# Substitutions in a minibinder against an Acetobacteraceae recombinase family protein

The binder covered a largely helical, hydrophobic surface on a recombinase family protein from Acetobacteraceae, lined with leucine and phenylalanine side chains. All structures and binding changes described here were computed, and none was checked by measurement.

Target sequence: MGKYGYARVSTSRQQTDNQVTDLLREGVNEDSIVTETISGATSWKTRPALKRLVRKLHAGDTLIVAKLDRLGRNALDVLTLIDVLKKRGVAVRILNLGIDTSGAGGKLFLLLLAGFAEFERNIIRERVLSGLETAKARGTRLGRRPSLLEEDLAQARRLKAQGLSAREVAKLLHVSKMTAWRAMNS

Starting design, a 63-residue minibinder: SLIKQLYDLFYKPIEKDFGGDPEKVKKMMKVLRKEIKKIRKNGPDNFMSILISLIAAILDVDQ

Modelled complex:
Amino acid sequence: MGKYGYARVSTSRQQTDNQVTDLLREGVNEDSIVTETISGATSWKTRPALKRLVRKLHAGDTLIVAKLDRLGRNALDVLTLIDVLKKRGVAVRILNLGIDTSGAGGKLFLLLLAGFAEFERNIIRERVLSGLETAKARGTRLGRRPSLLEEDLAQARRLKAQGLSAREVAKLLHVSKMTAWRAMNS
Amino acid sequence: SLIKQLYDLFYKPIEKDFGGDPEKVKKMMKVLRKEIKKIRKNGPDNFMSILISLIAAILDVDQ
């Protein structure tokens, strides 16, 4: 049963020293601390060092991070990681919050995280709908087309990156699910 | 509205965990209102910061 640490910075000029110091104080061996230079805007699934670390974690292990935002780009991304680890019997400890997902406050933390993930999706949907309503008000001058413009393709890719499904993107852009899927993967 | 969305998403789960302590529920609702004002002023790019602030405040109330 081991303690593992993860530290992340966005640029090579930044240093992980404060995060590493906090992890060492928590009892993580230096050899069990993984560091990574990668954008915080990337999913945990696309972070090579974090993904390798997650693959080796087993029941009874604990993953420790200095801050919540080290684990993912948004609430949904963090929630999916924690759910994967919980199913394996791996606890997550977040030092700046005093949280351990196996502890007494773990359930409340997960409920709040799930609520924020849904809130984030609702706000993203409202922004896209507001932008579409503005474009629709002007779109009588632009005409209506069965296919997507390049700007719409970029929007579909952004919506995919934010965690929306092909069905949700299709509804927002008023296209078929297949067209949305193609745009999201372009 | 954002206040209603946060209320609907958080109130019932939190009431189940804090329902025997109305002062904790009051404090949490005050924190939610404060954080919603920040979202309206600054936009949704602050969601991780807001999540961290909210969780820290609720854990302090729980202790």

Helices 1 and 3 of the binder formed the initial interface. Each candidate was made from the working design, the best up to that point, and compared with it.

## I55A

Binder I55, in helix 3, packed against target L97, F109 and L112. Predicted affinity was compromised by I55A, and no reliable bound arrangement emerged. Alanine was probably too small to fill this hydrophobic site.

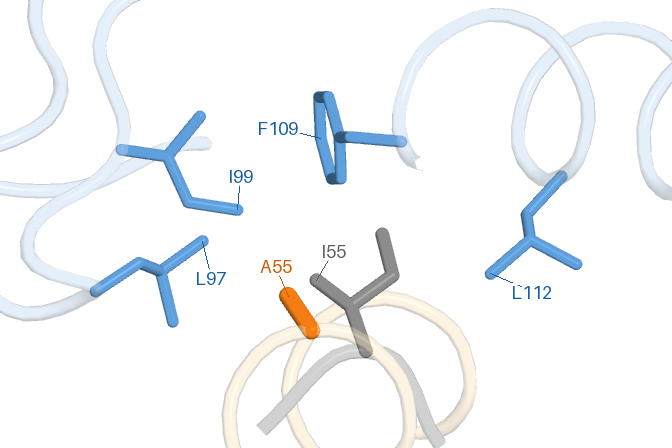
I55A beside target L97, I99, F109 and L112, with the old side chain gray, the new one orange and target residues blue. Dashes in these pictures mark polar contacts in a single prediction; the text counts only contacts that most of the models share.

## P44S+I52K

Binder P44, in a loop, grazed target I123 and R127, while I52 in helix 3 rested on target L68. Relative to the working design, the pair made the predicted interaction weaker, and the binder's placement became uncertain. A charge beside L68 or a looser loop could have been responsible.

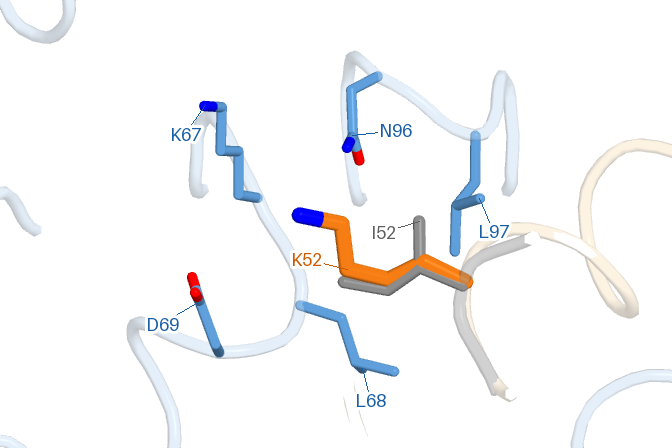
I52K, overlaid on the earlier pose, near target L68, D69 and L97.

## L2V+A56V

Binder L2, in helix 1, lay against target F119 and I123, and A56 in helix 3 only brushed target L97. With L2V+A56V, computed binding came out weaker, without a dependable pose. Shorter reach at position 2 and crowding at 56 were both plausible causes.

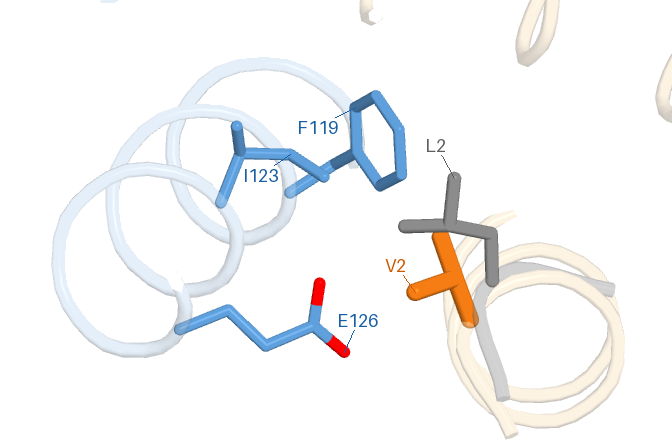
L2V near target F119, I123 and E126.

## I52F

This candidate changed only binder I52, the neighbor of target L68. Predicted affinity declined, and the complex could not be modelled with confidence. Since both lysine and phenylalanine appeared in weaker candidates, the site may need a compact aliphatic shape as well as hydrophobicity.

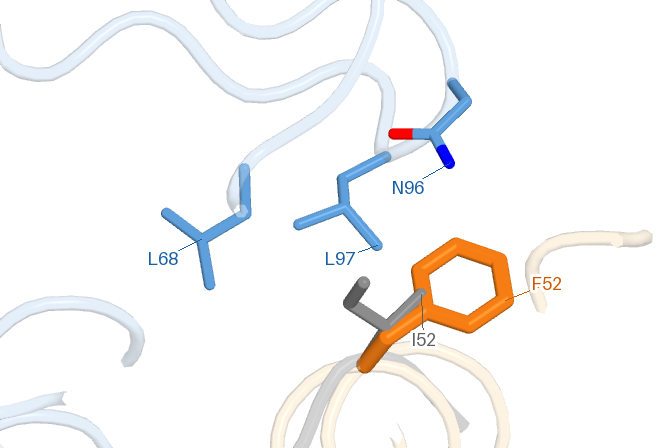
I52F near target L68, N96 and L97.

## I3M+P13V

In helix 1, binder I3 had no persistent target contact, and P13 packed against target L111. The two substitutions strengthened the predicted interaction and entered the working design. V13 reached both L111 and L112, while M3 remained off the interface and binder D17 lost its packing on target L108. Replacing proline may have regularized the helix and added hydrophobic contact, although P13V was not tested alone.

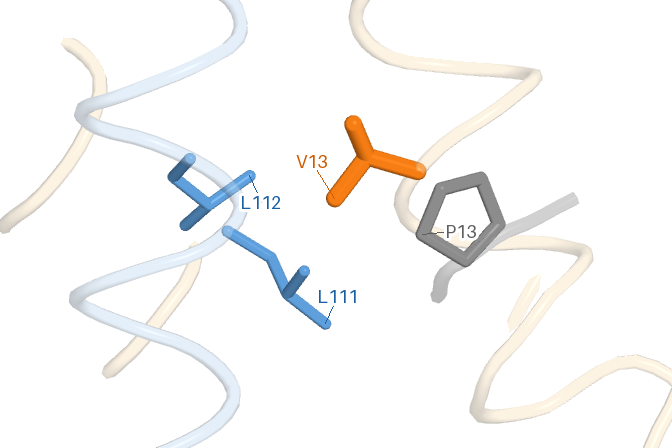
P13V beside target L111 and L112.

## K4G

Binder K4, in helix 1, made no lasting contact with the target. With K4G, modelled binding came out stronger, and the substitution was carried forward. G4 made no steady contact either, and binder M48 lost its packing against target R73. These contacts did not explain the gain.

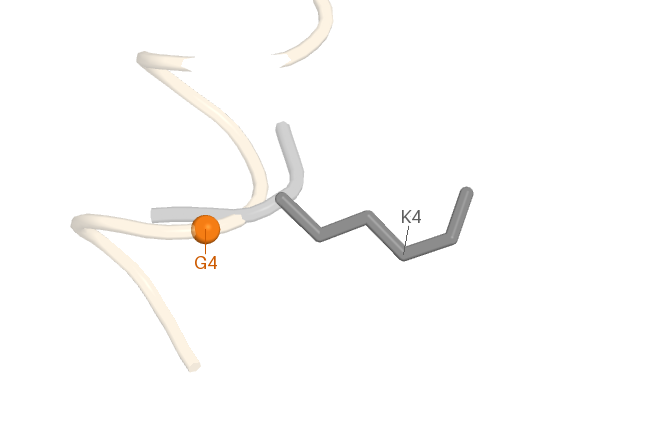
K4G, with no target residue close enough to be drawn.

## I58L+L59M

In helix 3, binder I58 contacted target L112, and L59 contacted target I99 and L108. Predicted affinity was reduced for this pair. L58 retained L112, and M59 added G105 and F109 to its partners, but binder I52 lost contact with target D69. The wider reach of methionine thus brought no net benefit, perhaps because the pair disturbed the seating of the helix.

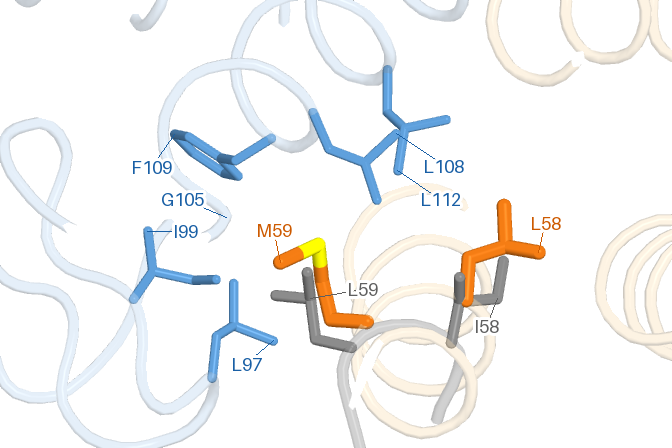
I58L and L59M among target I99, G105, L108, F109 and L112.

## Q5V

Binder Q5, in helix 1, had initially hydrogen-bonded to target N122 and E126 but had no steady partner by this stage. Q5V made the predicted interaction neither stronger nor weaker and was not retained. V5 lightly touched target F119 and Q155, and binder F47 lost its packing on target E120. The position was probably too peripheral to matter much.

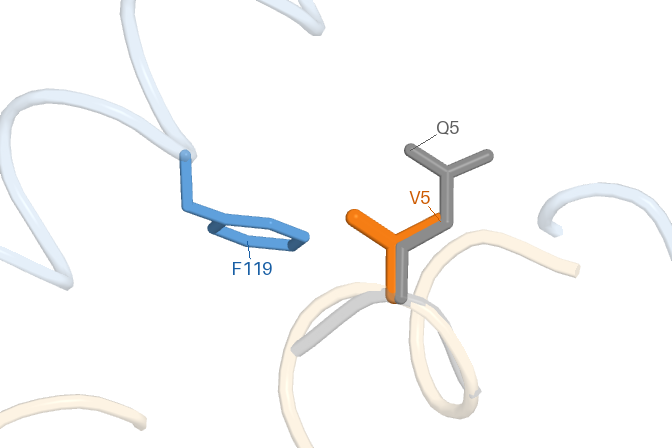
Q5V near target F119, with the old binder overlaid on the new pose.

## F47Y+I55V

In helix 3, binder F47 packed on target F116 and E120, and I55 on target L97, F109 and L112. With F47Y+I55V, computed binding came out weaker. Y47 kept F116 and exchanged E120 for I123, while V55 no longer reached L97. That loss agreed with I55A in suggesting that position 55 needed its bulk, though the tyrosine hydroxyl may also have contributed.

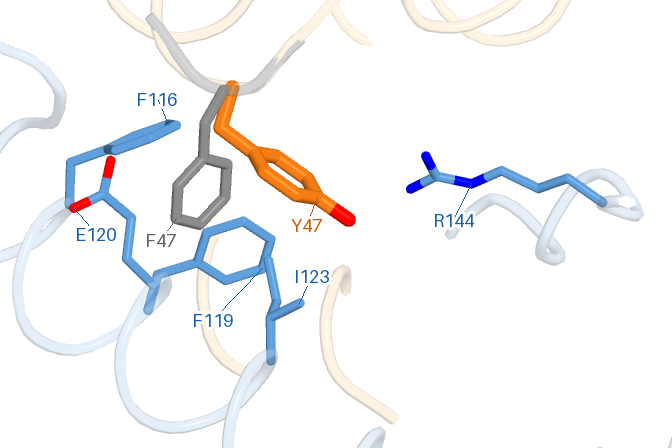
F47Y near target F116, F119, E120 and I123, with the old binder overlaid on the new pose.

## L9F+D45E

Binder L9, in helix 1, sat against target F119, whereas the loop residue D45 had no stable target contact. Predicted affinity was compromised. F9 packed on E118 instead of F119, and E45 stayed off the interface. The ring may have fitted poorly where leucine had lain, but its effect was not isolated.

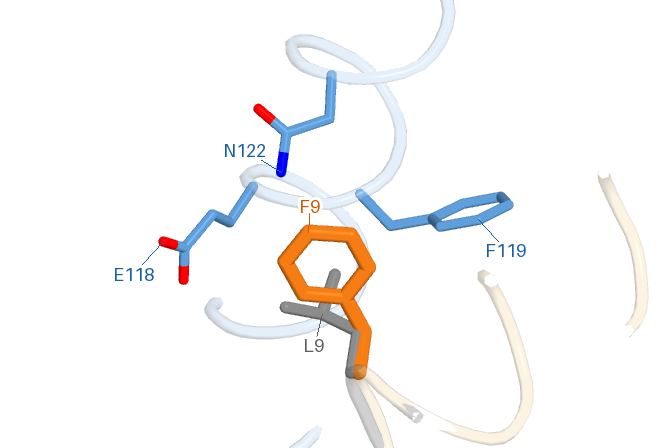
L9F near target E118, F119 and N122, with the old binder overlaid on the new pose.

## D45G+I58R

Binder D45 lacked a regular target partner, and I58 rested on target L112. Relative to the working design, this candidate made the predicted interaction much weaker and yielded no trustworthy pose. Arginine probably placed a charge on a leucine-rich surface, and glycine may have loosened the loop.

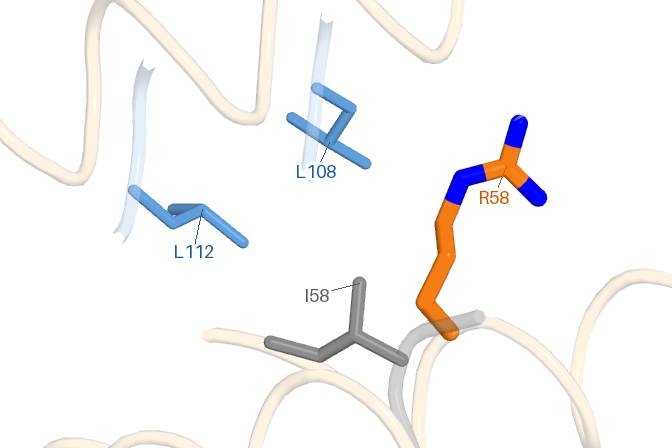
I58R near target L108 and L112.

## D17N+I55R

Binder D17, in helix 1, skimmed target K107, L108 and L111, while I55 occupied the site formed by target L97, F109 and L112. With D17N+I55R, modelled binding came out far weaker, and the binding mode was unresolved. Burying a long, charged side chain at position 55 was the likelier cause, although D17N was not tested separately.

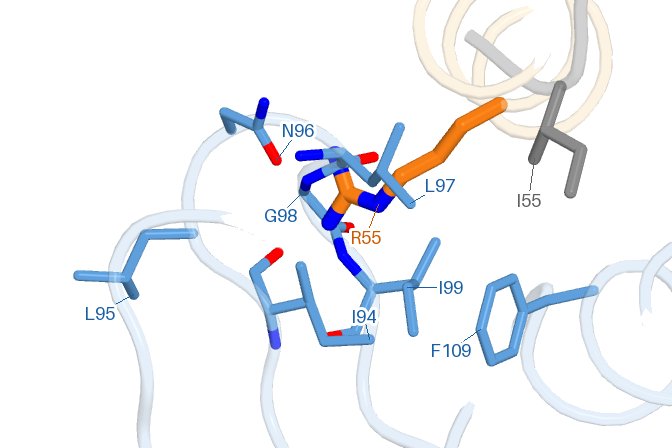
I55R, overlaid on the earlier pose, near target L97, I99 and F109.

## L6V+D17H

Binder L6, in helix 1, packed against target F116 and F119, and D17 made only glancing contact with target K107, L108 and L111. Predicted affinity improved, and both substitutions were kept. V6 retained both phenylalanines, while H17 packed against the residues that aspartate had grazed. A mostly neutral ring may have suited the leucines better than a carboxylate, but the gain could not be assigned to either substitution.

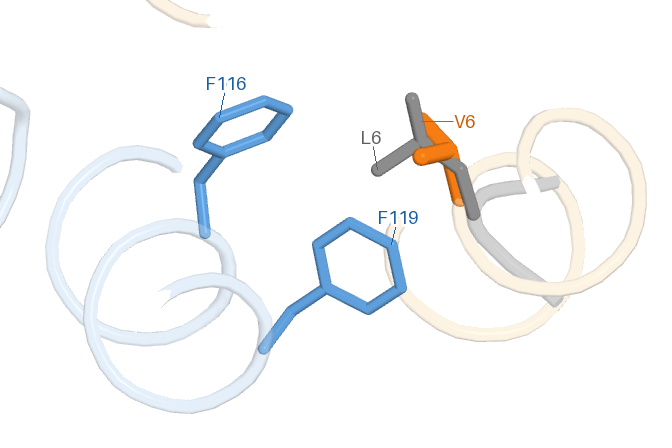
L6V beside target F116 and F119, with the old binder overlaid on the new pose.

## I14M

Binder I14, in helix 1, made marginal contact with target L112. I14M made the predicted interaction much weaker. M14 touched L112 just as lightly, so the contacts did not account for the loss. Isoleucine may have supported the binder's own fold.

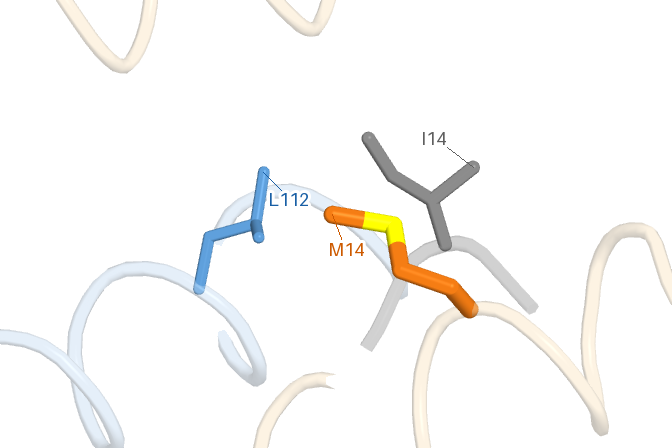
I14M near target L112.

## L9I

Binder L9 now lay against target G115 and F119. With L9I, computed binding came out stronger, and this became the working design. I9 kept the same partners, so the contacts alone gave no explanation. Considered alongside L9F, the result suggested that a compact, branched side chain fitted best over the glycine.

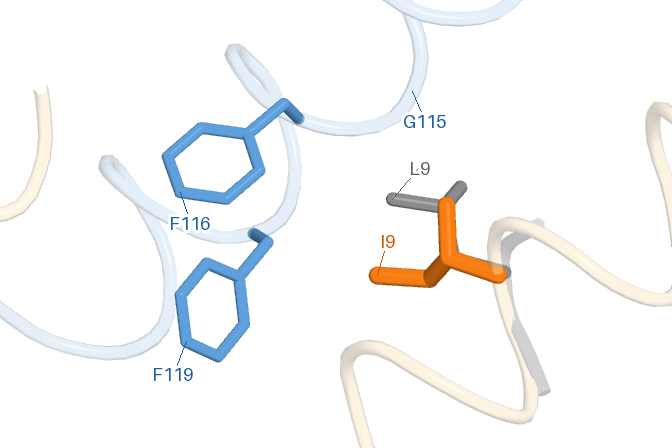
L9I beside target G115, F116 and F119.

## F10Y+F47L

Binder F10, in helix 1, contacted target L112 and F116, and F47 contacted target F116, F119 and I123. Predicted affinity was essentially unaltered, and the pair was not adopted. Y10 added packing on G115 and a hydrogen bond to the L112 backbone, while L47 lost F119 and binder V13 lost target L112. These gains and losses may have cancelled.

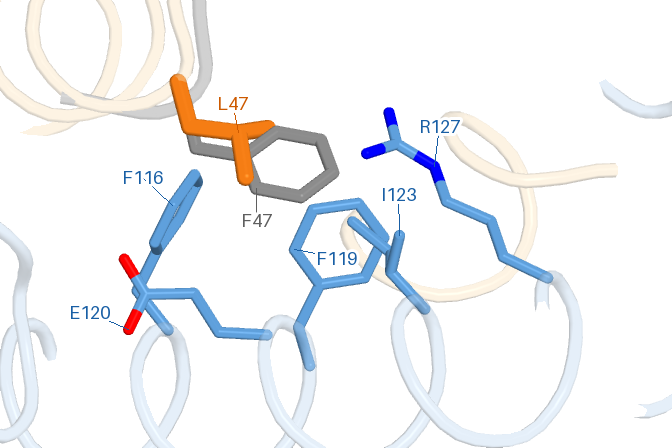
F47L near target F116, F119, E120 and I123.

## The final design and what the target favored

The best design carried I3M+K4G+L6V+L9I+P13V+D17H, all in helix 1. It had a confidently modelled interface and was predicted to bind far better than the starting design.

Final sequence: SLMGQVYDIFYKVIEKHFGGDPEKVKKMMKVLRKEIKKIRKNGPDNFMSILISLIAAILDVDQ

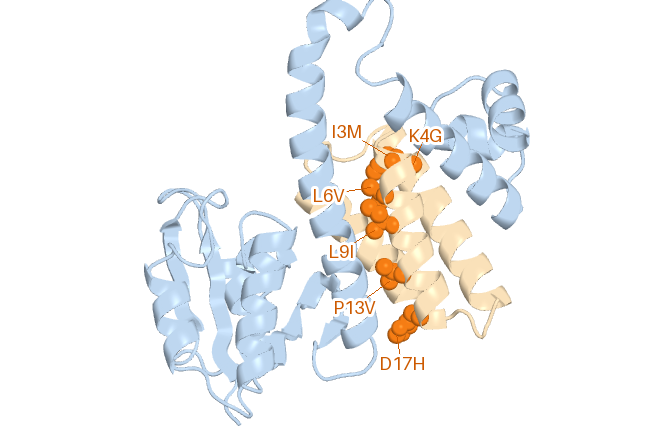
The final complex, with the target pale blue, the binder pale orange and side chains that differ from the start as orange spheres.

The final model also engaged a second target patch. Binder Y7 packed on target L159 and L172 and hydrogen-bonded to Q162, binder D8 formed a salt bridge with target R158, and the binder's G4 backbone hydrogen-bonded to target Q155. From helix 2, binder R40 bonded to the backbone of target K171 and L172. No candidate isolated the value of these contacts.

The predictions favored keeping the hydrophobic face of binder helix 3: isoleucine at 55 against target L97, F109 and L112, isoleucine at 52 against L68, and I58 and L59 over L112, L108 and I99. Binder F47, M48 and L51 completed that face. In helix 1, they favored compact aliphatic residues at 6, 9 and 13 along target L111 to F119, an aromatic ring at 10, glycine at 4 and isoleucine at 14, with histidine at 17 beside target L108. They argued against shrinking position 55, placing aromatic rings at 52 or probably 9, and putting methionine at 14. Charged side chains at 52, 55 or 58, though tested only in pairs, always accompanied weaker predicted binding and appeared best avoided.